An arginine on a helix of 2,4-dihydroxyhept-2-ene-1,7-dioic acid aldolase from Alphaproteobacteria marked this binding site, among lysines, histidines and phenylalanines. A series of antibody Fv variants was ranked against it, each compared with the best so far, called the working design. All structures and binding effects came from computation, not measurement.

Target sequence: MVQSSGTFETEHGAKYLTQLCKHFAHKIEVSHGDGHGECHFPFGHAVLEADGTALTIRLDAPDADQLARTKAVIDDHLARFAFREPERAIQWSA

Starting design: VH: EVQLVQSGAEVKKPGSSVKVSCKASGGIFSTLILSWVRQAPGQGLEWMGGIELYLDSPNYAQKFQGRVTITADESTSTAYMELSSLRSEDTAVYYCARLVLGRDPDVTGSWGQGTLVTVSS VL: NFMLTQPHSVSESPGKTVTISCTRSSGSIDDYLLYWYQQRPGSAPTTVIYRFKERPSGVPDRFSGSIDSSSNSASLTISGLKTEDEADYYCQSDDNEIDIIVFGGGTKLTVL

Co-folded model of the target and the binder:
Amino acid sequence: MVQSSGTFETEHGAKYLTQLCKHFAHKIEVSHGDGHGECHFPFGHAVLEADGTALTIRLDAPDADQLARTKAVIDDHLARFAFREPERAIQWSA
Amino acid sequence: EVQLVQSGAEVKKPGSSVKVSCKASGGIFSTLILSWVRQAPGQGLEWMGGIELYLDSPNYAQKFQGRVTITADESTSTAYMELSSLRSEDTAVYYCARLVLGRDPDVTGSWGQGTLVTVSS
Amino acid sequence: NFMLTQPHSVSESPGKTVTISCTRSSGSIDDYLLYWYQQRPGSAPTTVIYRFKERPSGVPDRFSGSIDSSSNSASLTISGLKTEDEADYYCQSDDNEIDIIVFGGGTKLTVL
């Protein structure tokens, strides 16, 4: 298992968390509520936490390739929802 | 730059099925989000469904649920839309299109050229 | 489901400015992606605006997009109208909670 964490600085984190979770709930196993969300992709697991200053994401996956795929899915969908903040991106740990 | 090239025009009888292909070139196929959109003569654009390729996850408009099947083959970089139980009102140009994500500045080729499907006896 | 409502047609003289509206029936227009497409007769649509205001490479800067939260609508504005701008124009948005895409009914632009 490999892990990564990321931070997206925004005052809209709870909104984006809800959008991400509702979008994926039709496709995969998802739970969410109270600024917390979990998405169970076939290739990785994402845990999302939101407060008034940031959306934080913790990922774990079986290997580095699947971790990279999980990151890409999260990056792309957050960019879709955070379209008013196009200059912002998730800062992932190495 | 992603380009979408569709299969050629088809003439079909009522009650039959049609399967339209959409081959993507350029880009990374598994990252695309594709839609199928039709346009009957003199009418507007009508979304039929789409597929998020990173999950091989199709979704369908309510109107077409049960008649449309959207699939993809990553090995050939090709998506398919199959519409069954054809009627004359299904005569339309069928487009594949990709959803352009906000950071990608290249929107060239976001629509296929269209495939005319004519349903007549 | 939600609807996107556009005027059926608009017209204006060359060199003038026209605005085409797109009103979302439910859900805040601020919360969803919005696109504008141009379609000439016999041709596939082409993207003129993505992410509500972003212009693709090759689209003239006289095309602009905006949204108005108070009326829950988006607008495509075309300044310096040219006869080649005669086309049908469609807005598109989504509802990512139920994973659907909706097009507006389309607007025929006539340049007199």

The prefixes H: and L: mark the antibody's heavy and light chains, and target residues have no prefix. Numbering is sequential along each chain.

## Variant 1: L:Leu33Asn

In the L:Leu33Asn variant, the predicted interaction with the target was strengthened. The CDR-L1 leucine had rested against Arg80 and Phe83, whereas asparagine kept only Phe83. Elsewhere, L:Asp30 gained a backbone hydrogen bond to Arg84, and H:Arg103 reached Ala89. A small polar side chain may suit the charged Arg80 better than a hydrocarbon does. The mutation was carried forward.

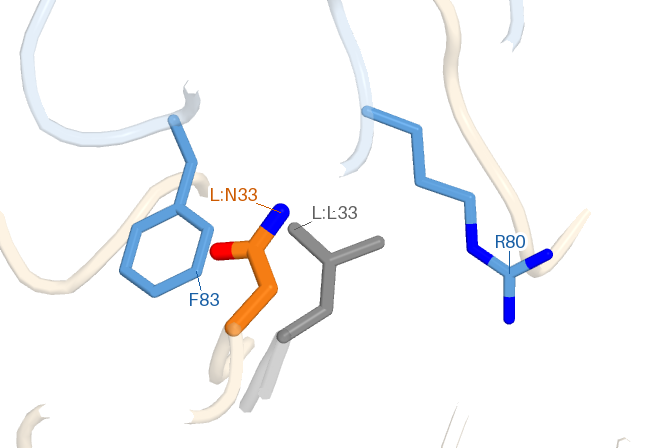
L:Leu33Asn with Arg80 and Phe83, showing the old side chain in gray, the new one in orange and target residues in blue. Only one of the repeated predictions is pictured each time, with dashes for its possible hydrogen bonds; the text counts only contacts that most of the models share.

## Variant 2: H:Ser30Lys, H:Tyr54Thr

As modelled, H:Ser30Lys with H:Tyr54Thr was a loss for binding. The CDR-H2 tyrosine had lain along Ala72, Val73 and Asp76, hydrogen bonding to Asp76 and the Ala72 backbone. Of these, threonine reached only Val73, while the lysine brought positive charge near Arg69. Either lost helix coverage or repulsion could have been responsible.

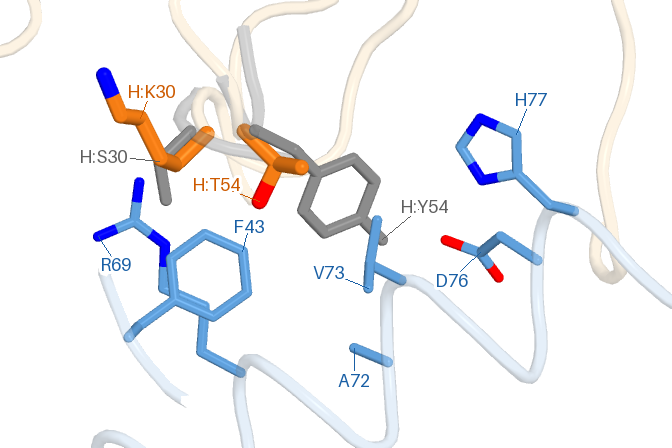
H:Tyr54Thr and H:Ser30Lys with Arg69, Ala72, Val73 and Asp76.

## Variant 3: H:Ser30Asn

H:Ser30Asn had essentially no predicted effect on binding. Like serine, the uncharged asparagine only grazed Arg69 from CDR-H1.

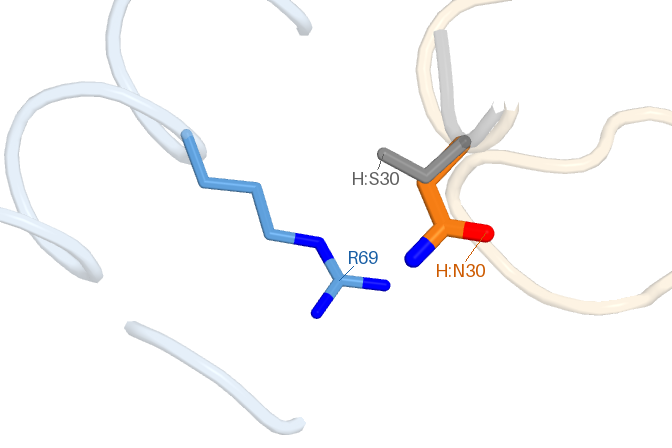
H:Ser30Asn with Arg69.

## Variant 4: H:Glu52Thr, L:Asp30Gln

With H:Glu52Thr and L:Asp30Gln, the computed interaction was greatly weakened. Threonine lost the CDR-H2 glutamate's hydrogen bonds to His23 and His77 and scarcely reached Lys27. Glutamine kept the backbone hydrogen bond to Arg84 but not the salt bridge. Removing acids from a basic surface was the likely cause, though this variant could not apportion the loss.

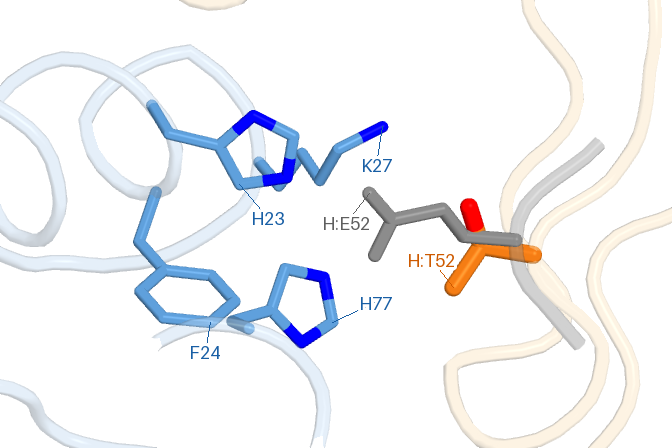
H:Glu52Thr with His23, Phe24, Lys27 and His77.

## Variant 5: H:Glu52Asp, L:Asp30Leu

By prediction, H:Glu52Asp with L:Asp30Leu was a non-event for binding. Aspartate still hydrogen bonded to His77 but let go of His23 and Lys27. Leucine replaced the Arg84 salt bridge with simple contact, and L:Asp99 gained a bridge to Arg80. The contrast with variant 4 suggested that an acid at H:52 mattered more than one at L:30. Neither mutation was adopted here.

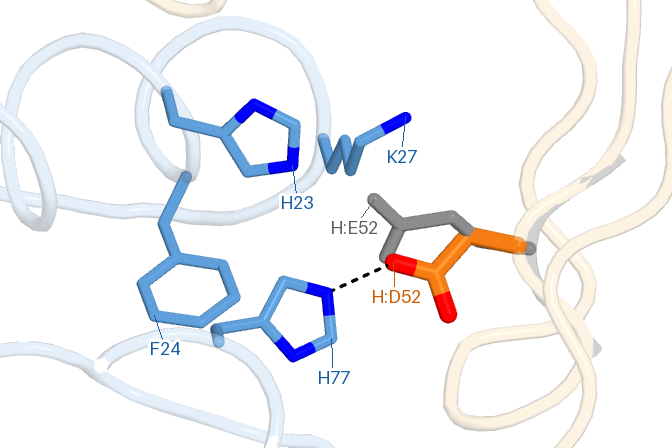
H:Glu52Asp with His23, Phe24, Lys27 and His77.

## Variant 6: L:Asp94Glu, L:Ile98Glu

L:Asp94Glu with L:Ile98Glu was predicted to be favorable. In CDR-L3, L:Glu94 retained the salt bridge to Arg80, and L:Glu98 only brushed His26, as isoleucine had. L:Asp31 gained a backbone hydrogen bond to Gln19 and L:Asp99 met His23, while L:Glu97 lost its bridge to Lys22. Longer reach or added negative charge may have helped. Both mutations entered the working design.

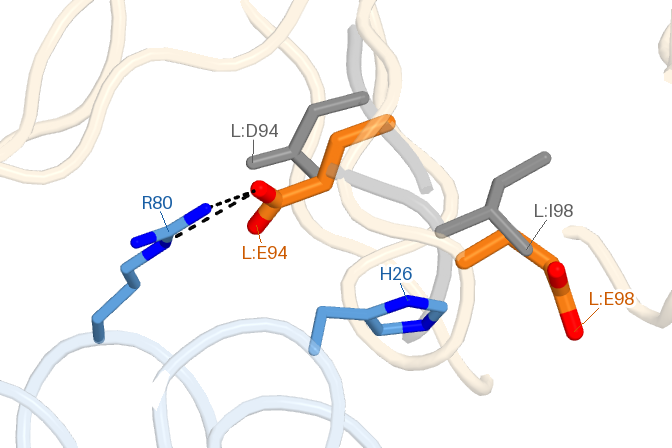
L:Asp94Glu and L:Ile98Glu with His26 and Arg80.

## Variant 7: L:Asn96Tyr, L:Glu97Asp

In the variant carrying L:Asn96Tyr and L:Glu97Asp, the modelled interaction was weakened. Tyrosine stayed on Phe81 and added Gln19 and Arg80, but the backbone hydrogen bond to His23 disappeared. The shorter aspartate held Lys22 and His26 without reaching Gln19, and L:Asp99 slipped off His23. These losses apparently outweighed the ring's new contacts.

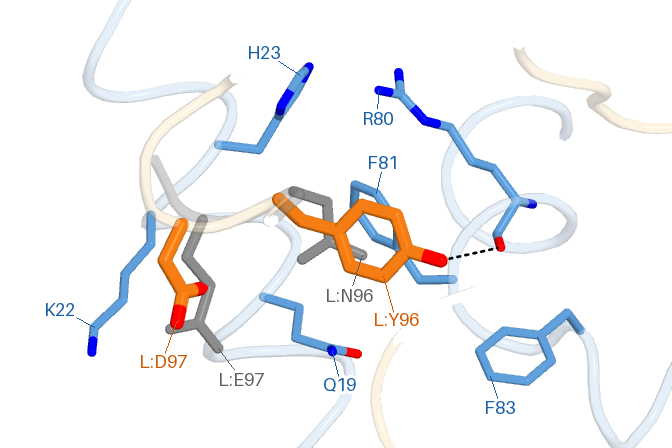
L:Asn96Tyr and L:Glu97Asp with Gln19, Lys22, His23, Arg80 and Phe81.

## Variant 8: L:Asp31Tyr, L:Arg51Lys

On balance, L:Asp31Tyr with L:Arg51Lys was neutral for predicted binding. Tyrosine traded the Lys15 salt bridge for contact with Lys15 and Gln19, and lysine kept Phe83 but lost Pro86. L:Asp30 also lost its bridge to Arg84, although a new one between H:Arg103 and Asp76 may have compensated.

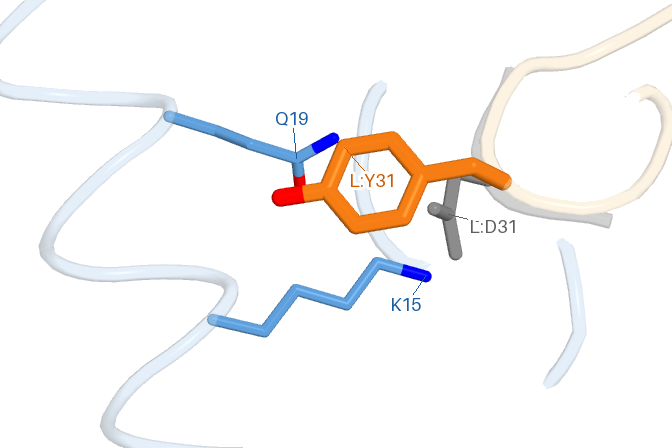
L:Asp31Tyr with Lys15 and Gln19.

## Variant 9: L:Asp99Tyr

L:Asp99Tyr was computed to be unfavorable. The ring lay against His23, His26 and Lys27 and hydrogen bonded to His23, but the aspartate's salt bridge to Lys27 was gone. Charge pairing seemed to be worth more here than broader contact.

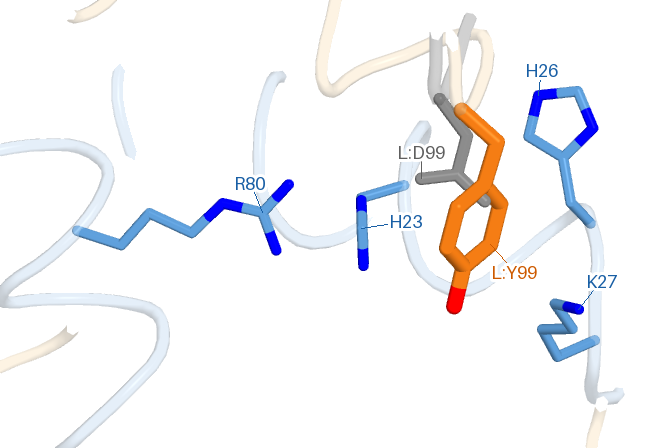
L:Asp99Tyr with His23, His26, Lys27 and Arg80.

## Variant 10: L:Tyr32Gly

In the L:Tyr32Gly variant, the predicted interaction was preserved. The tyrosine had only skimmed Gln19 and Phe83, which probably explained why the whole side chain was dispensable.

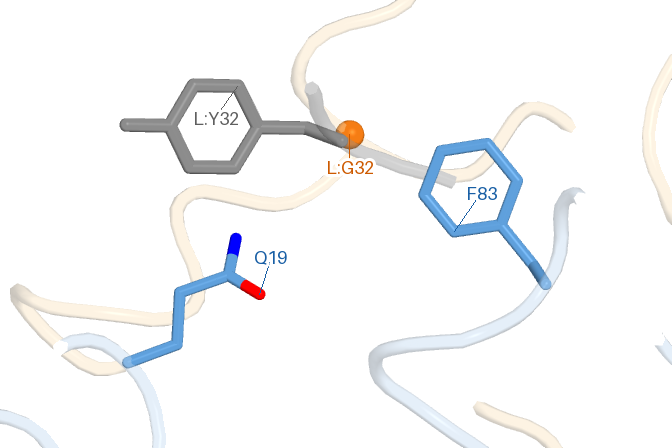
L:Tyr32Gly with Gln19 and Phe83.

## Variant 11: L:Asn33Gln, L:Glu97Asp

L:Asn33Gln with L:Glu97Asp amounted to a loss for modelled binding. Glutamine kept Phe83 and added a hydrogen bond to the Arg80 backbone, while L:Arg51 left Pro86. As in variant 7, L:Asp97 fell short of Gln19 and L:Asp99 lost His23. The repetition cast suspicion on the shorter acid, though it was not tested alone.

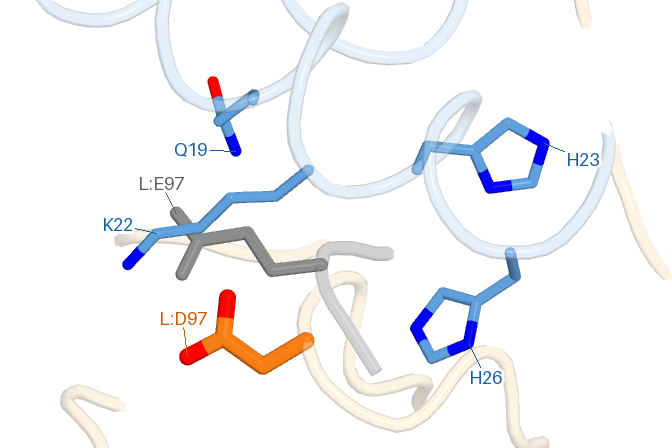
L:Glu97Asp with Gln19, Lys22, His23 and His26.

## Variant 12: L:Asp30Pro

L:Asp30Pro had no appreciable effect on computed binding. Proline gave up both the salt bridge and the backbone hydrogen bond to Arg84, so those links to the target loop appeared to contribute little.

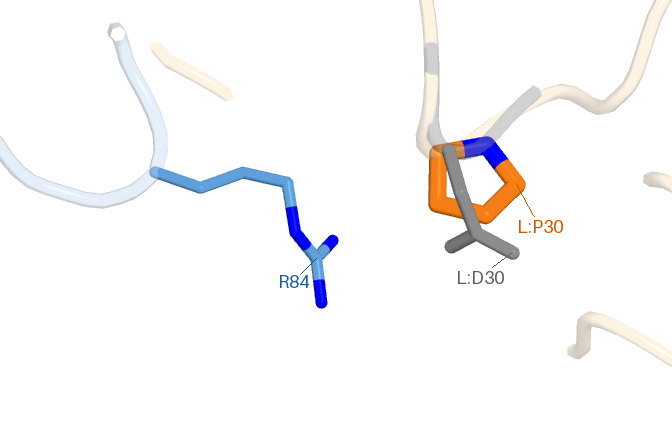
L:Asp30Pro with Arg84.

## Variant 13: H:Thr31Gln, H:Glu52Asp

With H:Thr31Gln and H:Glu52Asp, the predicted interaction was strengthened. Glutamine lightly met Ala72, whereas threonine had made no consistent contact. Aspartate kept the His77 hydrogen bond and still touched Lys27, but lost the His23 bond and the salt bridges to Lys27 and Arg80. H:Tyr54 settled against His77 and released Arg69. The contacts did not readily explain the gain. Both mutations were carried forward.

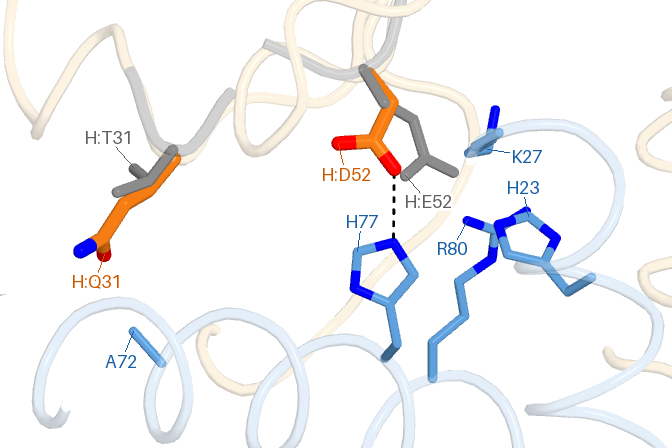
H:Glu52Asp and H:Thr31Gln with His23, Lys27, Ala72, His77 and Arg80.

## Variant 14: L:Arg51Leu

As computed, L:Arg51Leu was a setback for binding. The CDR-L2 arginine had spanned Phe83 and Pro86, while leucine reached only Phe83. Lysine had also lost Pro86 in variant 8 without a net penalty, so a long, positively charged side chain may have mattered more than that contact.

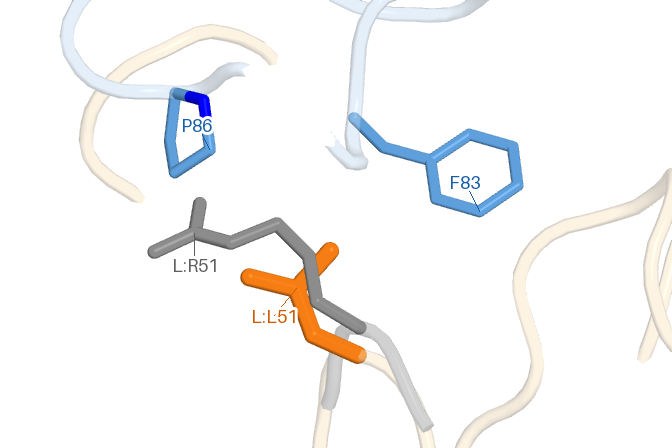
L:Arg51Leu with Phe83 and Pro86.

## Variant 15: L:Tyr32Trp

L:Tyr32Trp made little difference to predicted binding. The larger ring remained at the fringe of Gln19 and Phe83. Together with the glycine result, this suggested a position indifferent to size.

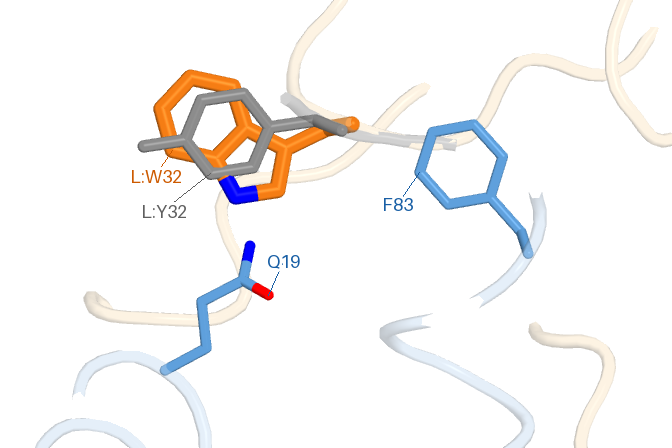
L:Tyr32Trp with Gln19 and Phe83.

## Variant 16: H:Gly102Arg, L:Asp30Leu

In the variant combining H:Gly102Arg and L:Asp30Leu, the modelled interaction was weakened. The CDR-H3 glycine had hardly engaged Asp76, Ala79 or Arg80. Arginine formed a salt bridge with Asp76, but neighboring H:Arg103 lost its backbone hydrogen bond to that residue. Leucine again dropped the Arg84 bridge. Because L:30 had tolerated substitution, crowding or lost flexibility at H:102 seemed the likelier cause.

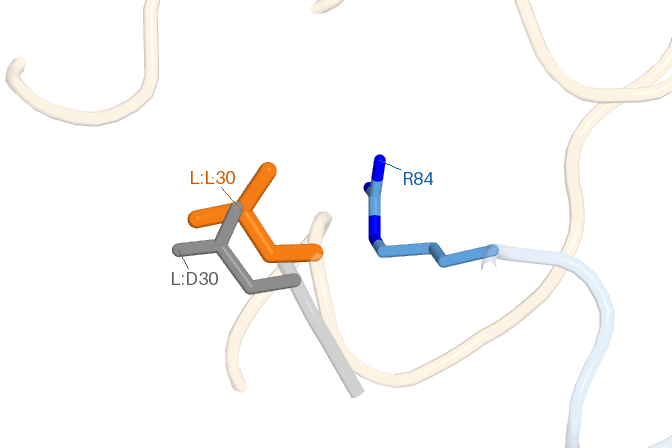
L:Asp30Leu with Arg84.

## Variant 17: L:Asn96Tyr

On its own, L:Asn96Tyr was a non-event for predicted binding. Tyrosine retained Phe81 and, this time, the backbone hydrogen bond to His23. New contacts with Gln19 and Arg80 brought no clear benefit. Although the working design had changed since variant 7, this further implicated L:Glu97Asp in that loss.

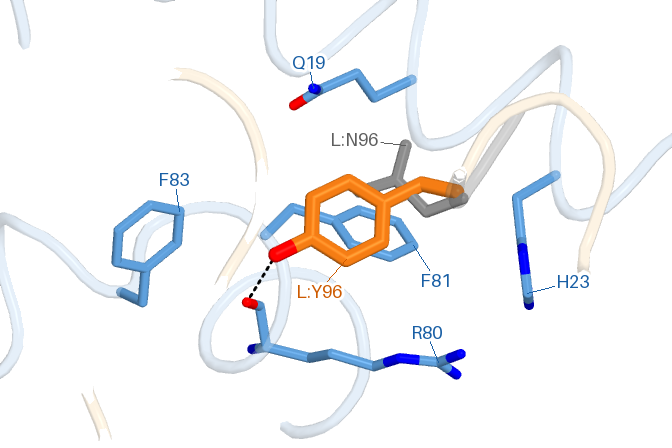
L:Asn96Tyr with Gln19, His23, Arg80, Phe81 and Phe83.

## Variant 18: H:Arg103His

H:Arg103His was computed to have about no effect. Histidine preserved the Asp75 contact and the backbone hydrogen bond to Asp76, while also leaning on Asp76 and Ala79 and bonding to the Asp75 backbone. The retained main-chain bond may have mattered more than side-chain identity.

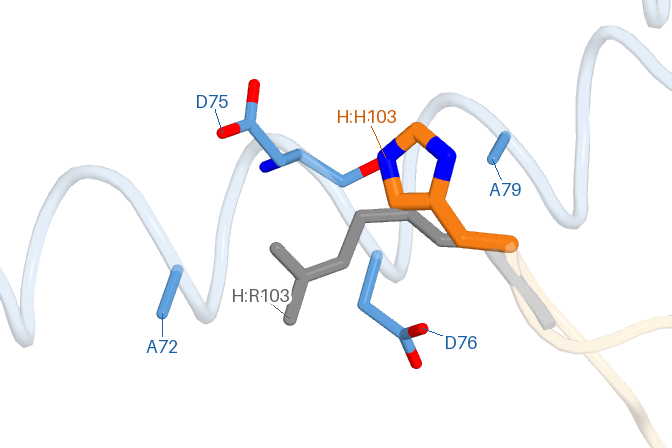
H:Arg103His with Ala72, Asp75, Asp76 and Ala79.

## The resulting design

Variant 13 was the best overall, combining H:Thr31Gln, H:Glu52Asp, L:Leu33Asn, L:Asp94Glu and L:Ile98Glu. It ranked far above the start, and its interface was predicted with confidence.

Final design: VH: EVQLVQSGAEVKKPGSSVKVSCKASGGIFSQLILSWVRQAPGQGLEWMGGIDLYLDSPNYAQKFQGRVTITADESTSTAYMELSSLRSEDTAVYYCARLVLGRDPDVTGSWGQGTLVTVSS VL: NFMLTQPHSVSESPGKTVTISCTRSSGSIDDYNLYWYQQRPGSAPTTVIYRFKERPSGVPDRFSGSIDSSSNSASLTISGLKTEDEADYYCQSEDNEEDIIVFGGGTKLTVL

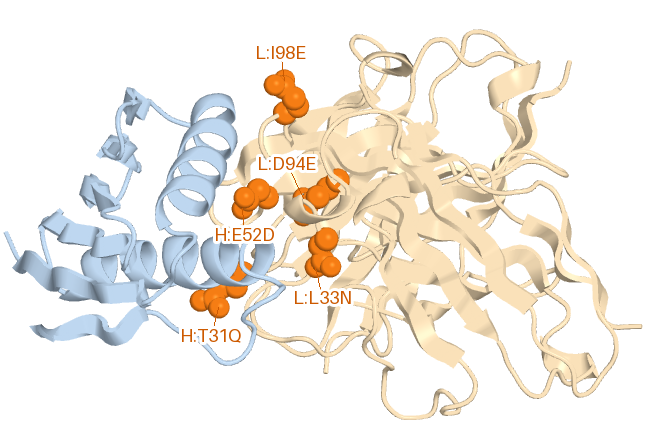
The whole final complex, with the target in pale blue, the binder in pale orange and side chains that differ from the start as orange spheres.

## What the target wants

The predictions favored acids facing the basic helical patch: H:Asp52 at His77 and Lys27, L:Glu94 at Arg80, and L:Asp99 at Lys27. Glutamate appeared preferable to aspartate at L:97, where it spanned Gln19 and Lys22. Around these, the favored design laid aromatic H:Tyr54 along the helix from Ala72 to His77 and set small, polar L:Asn33 and long, basic L:Arg51 against Phe83. Hydrophobic H:Leu55 and L:Phe52 also covered target phenylalanines but were never varied.

L:30, L:32, L:96 and H:103 tolerated change, and extra contacts alone did not ensure better predicted binding. The predictions argued against tyrosine at L:99 and leucine at L:51. On the less certain evidence of paired mutations, they also disfavored shrinking H:Tyr54, placing lysine beside Arg69, putting arginine at H:102 and, above all, removing the acid at H:52.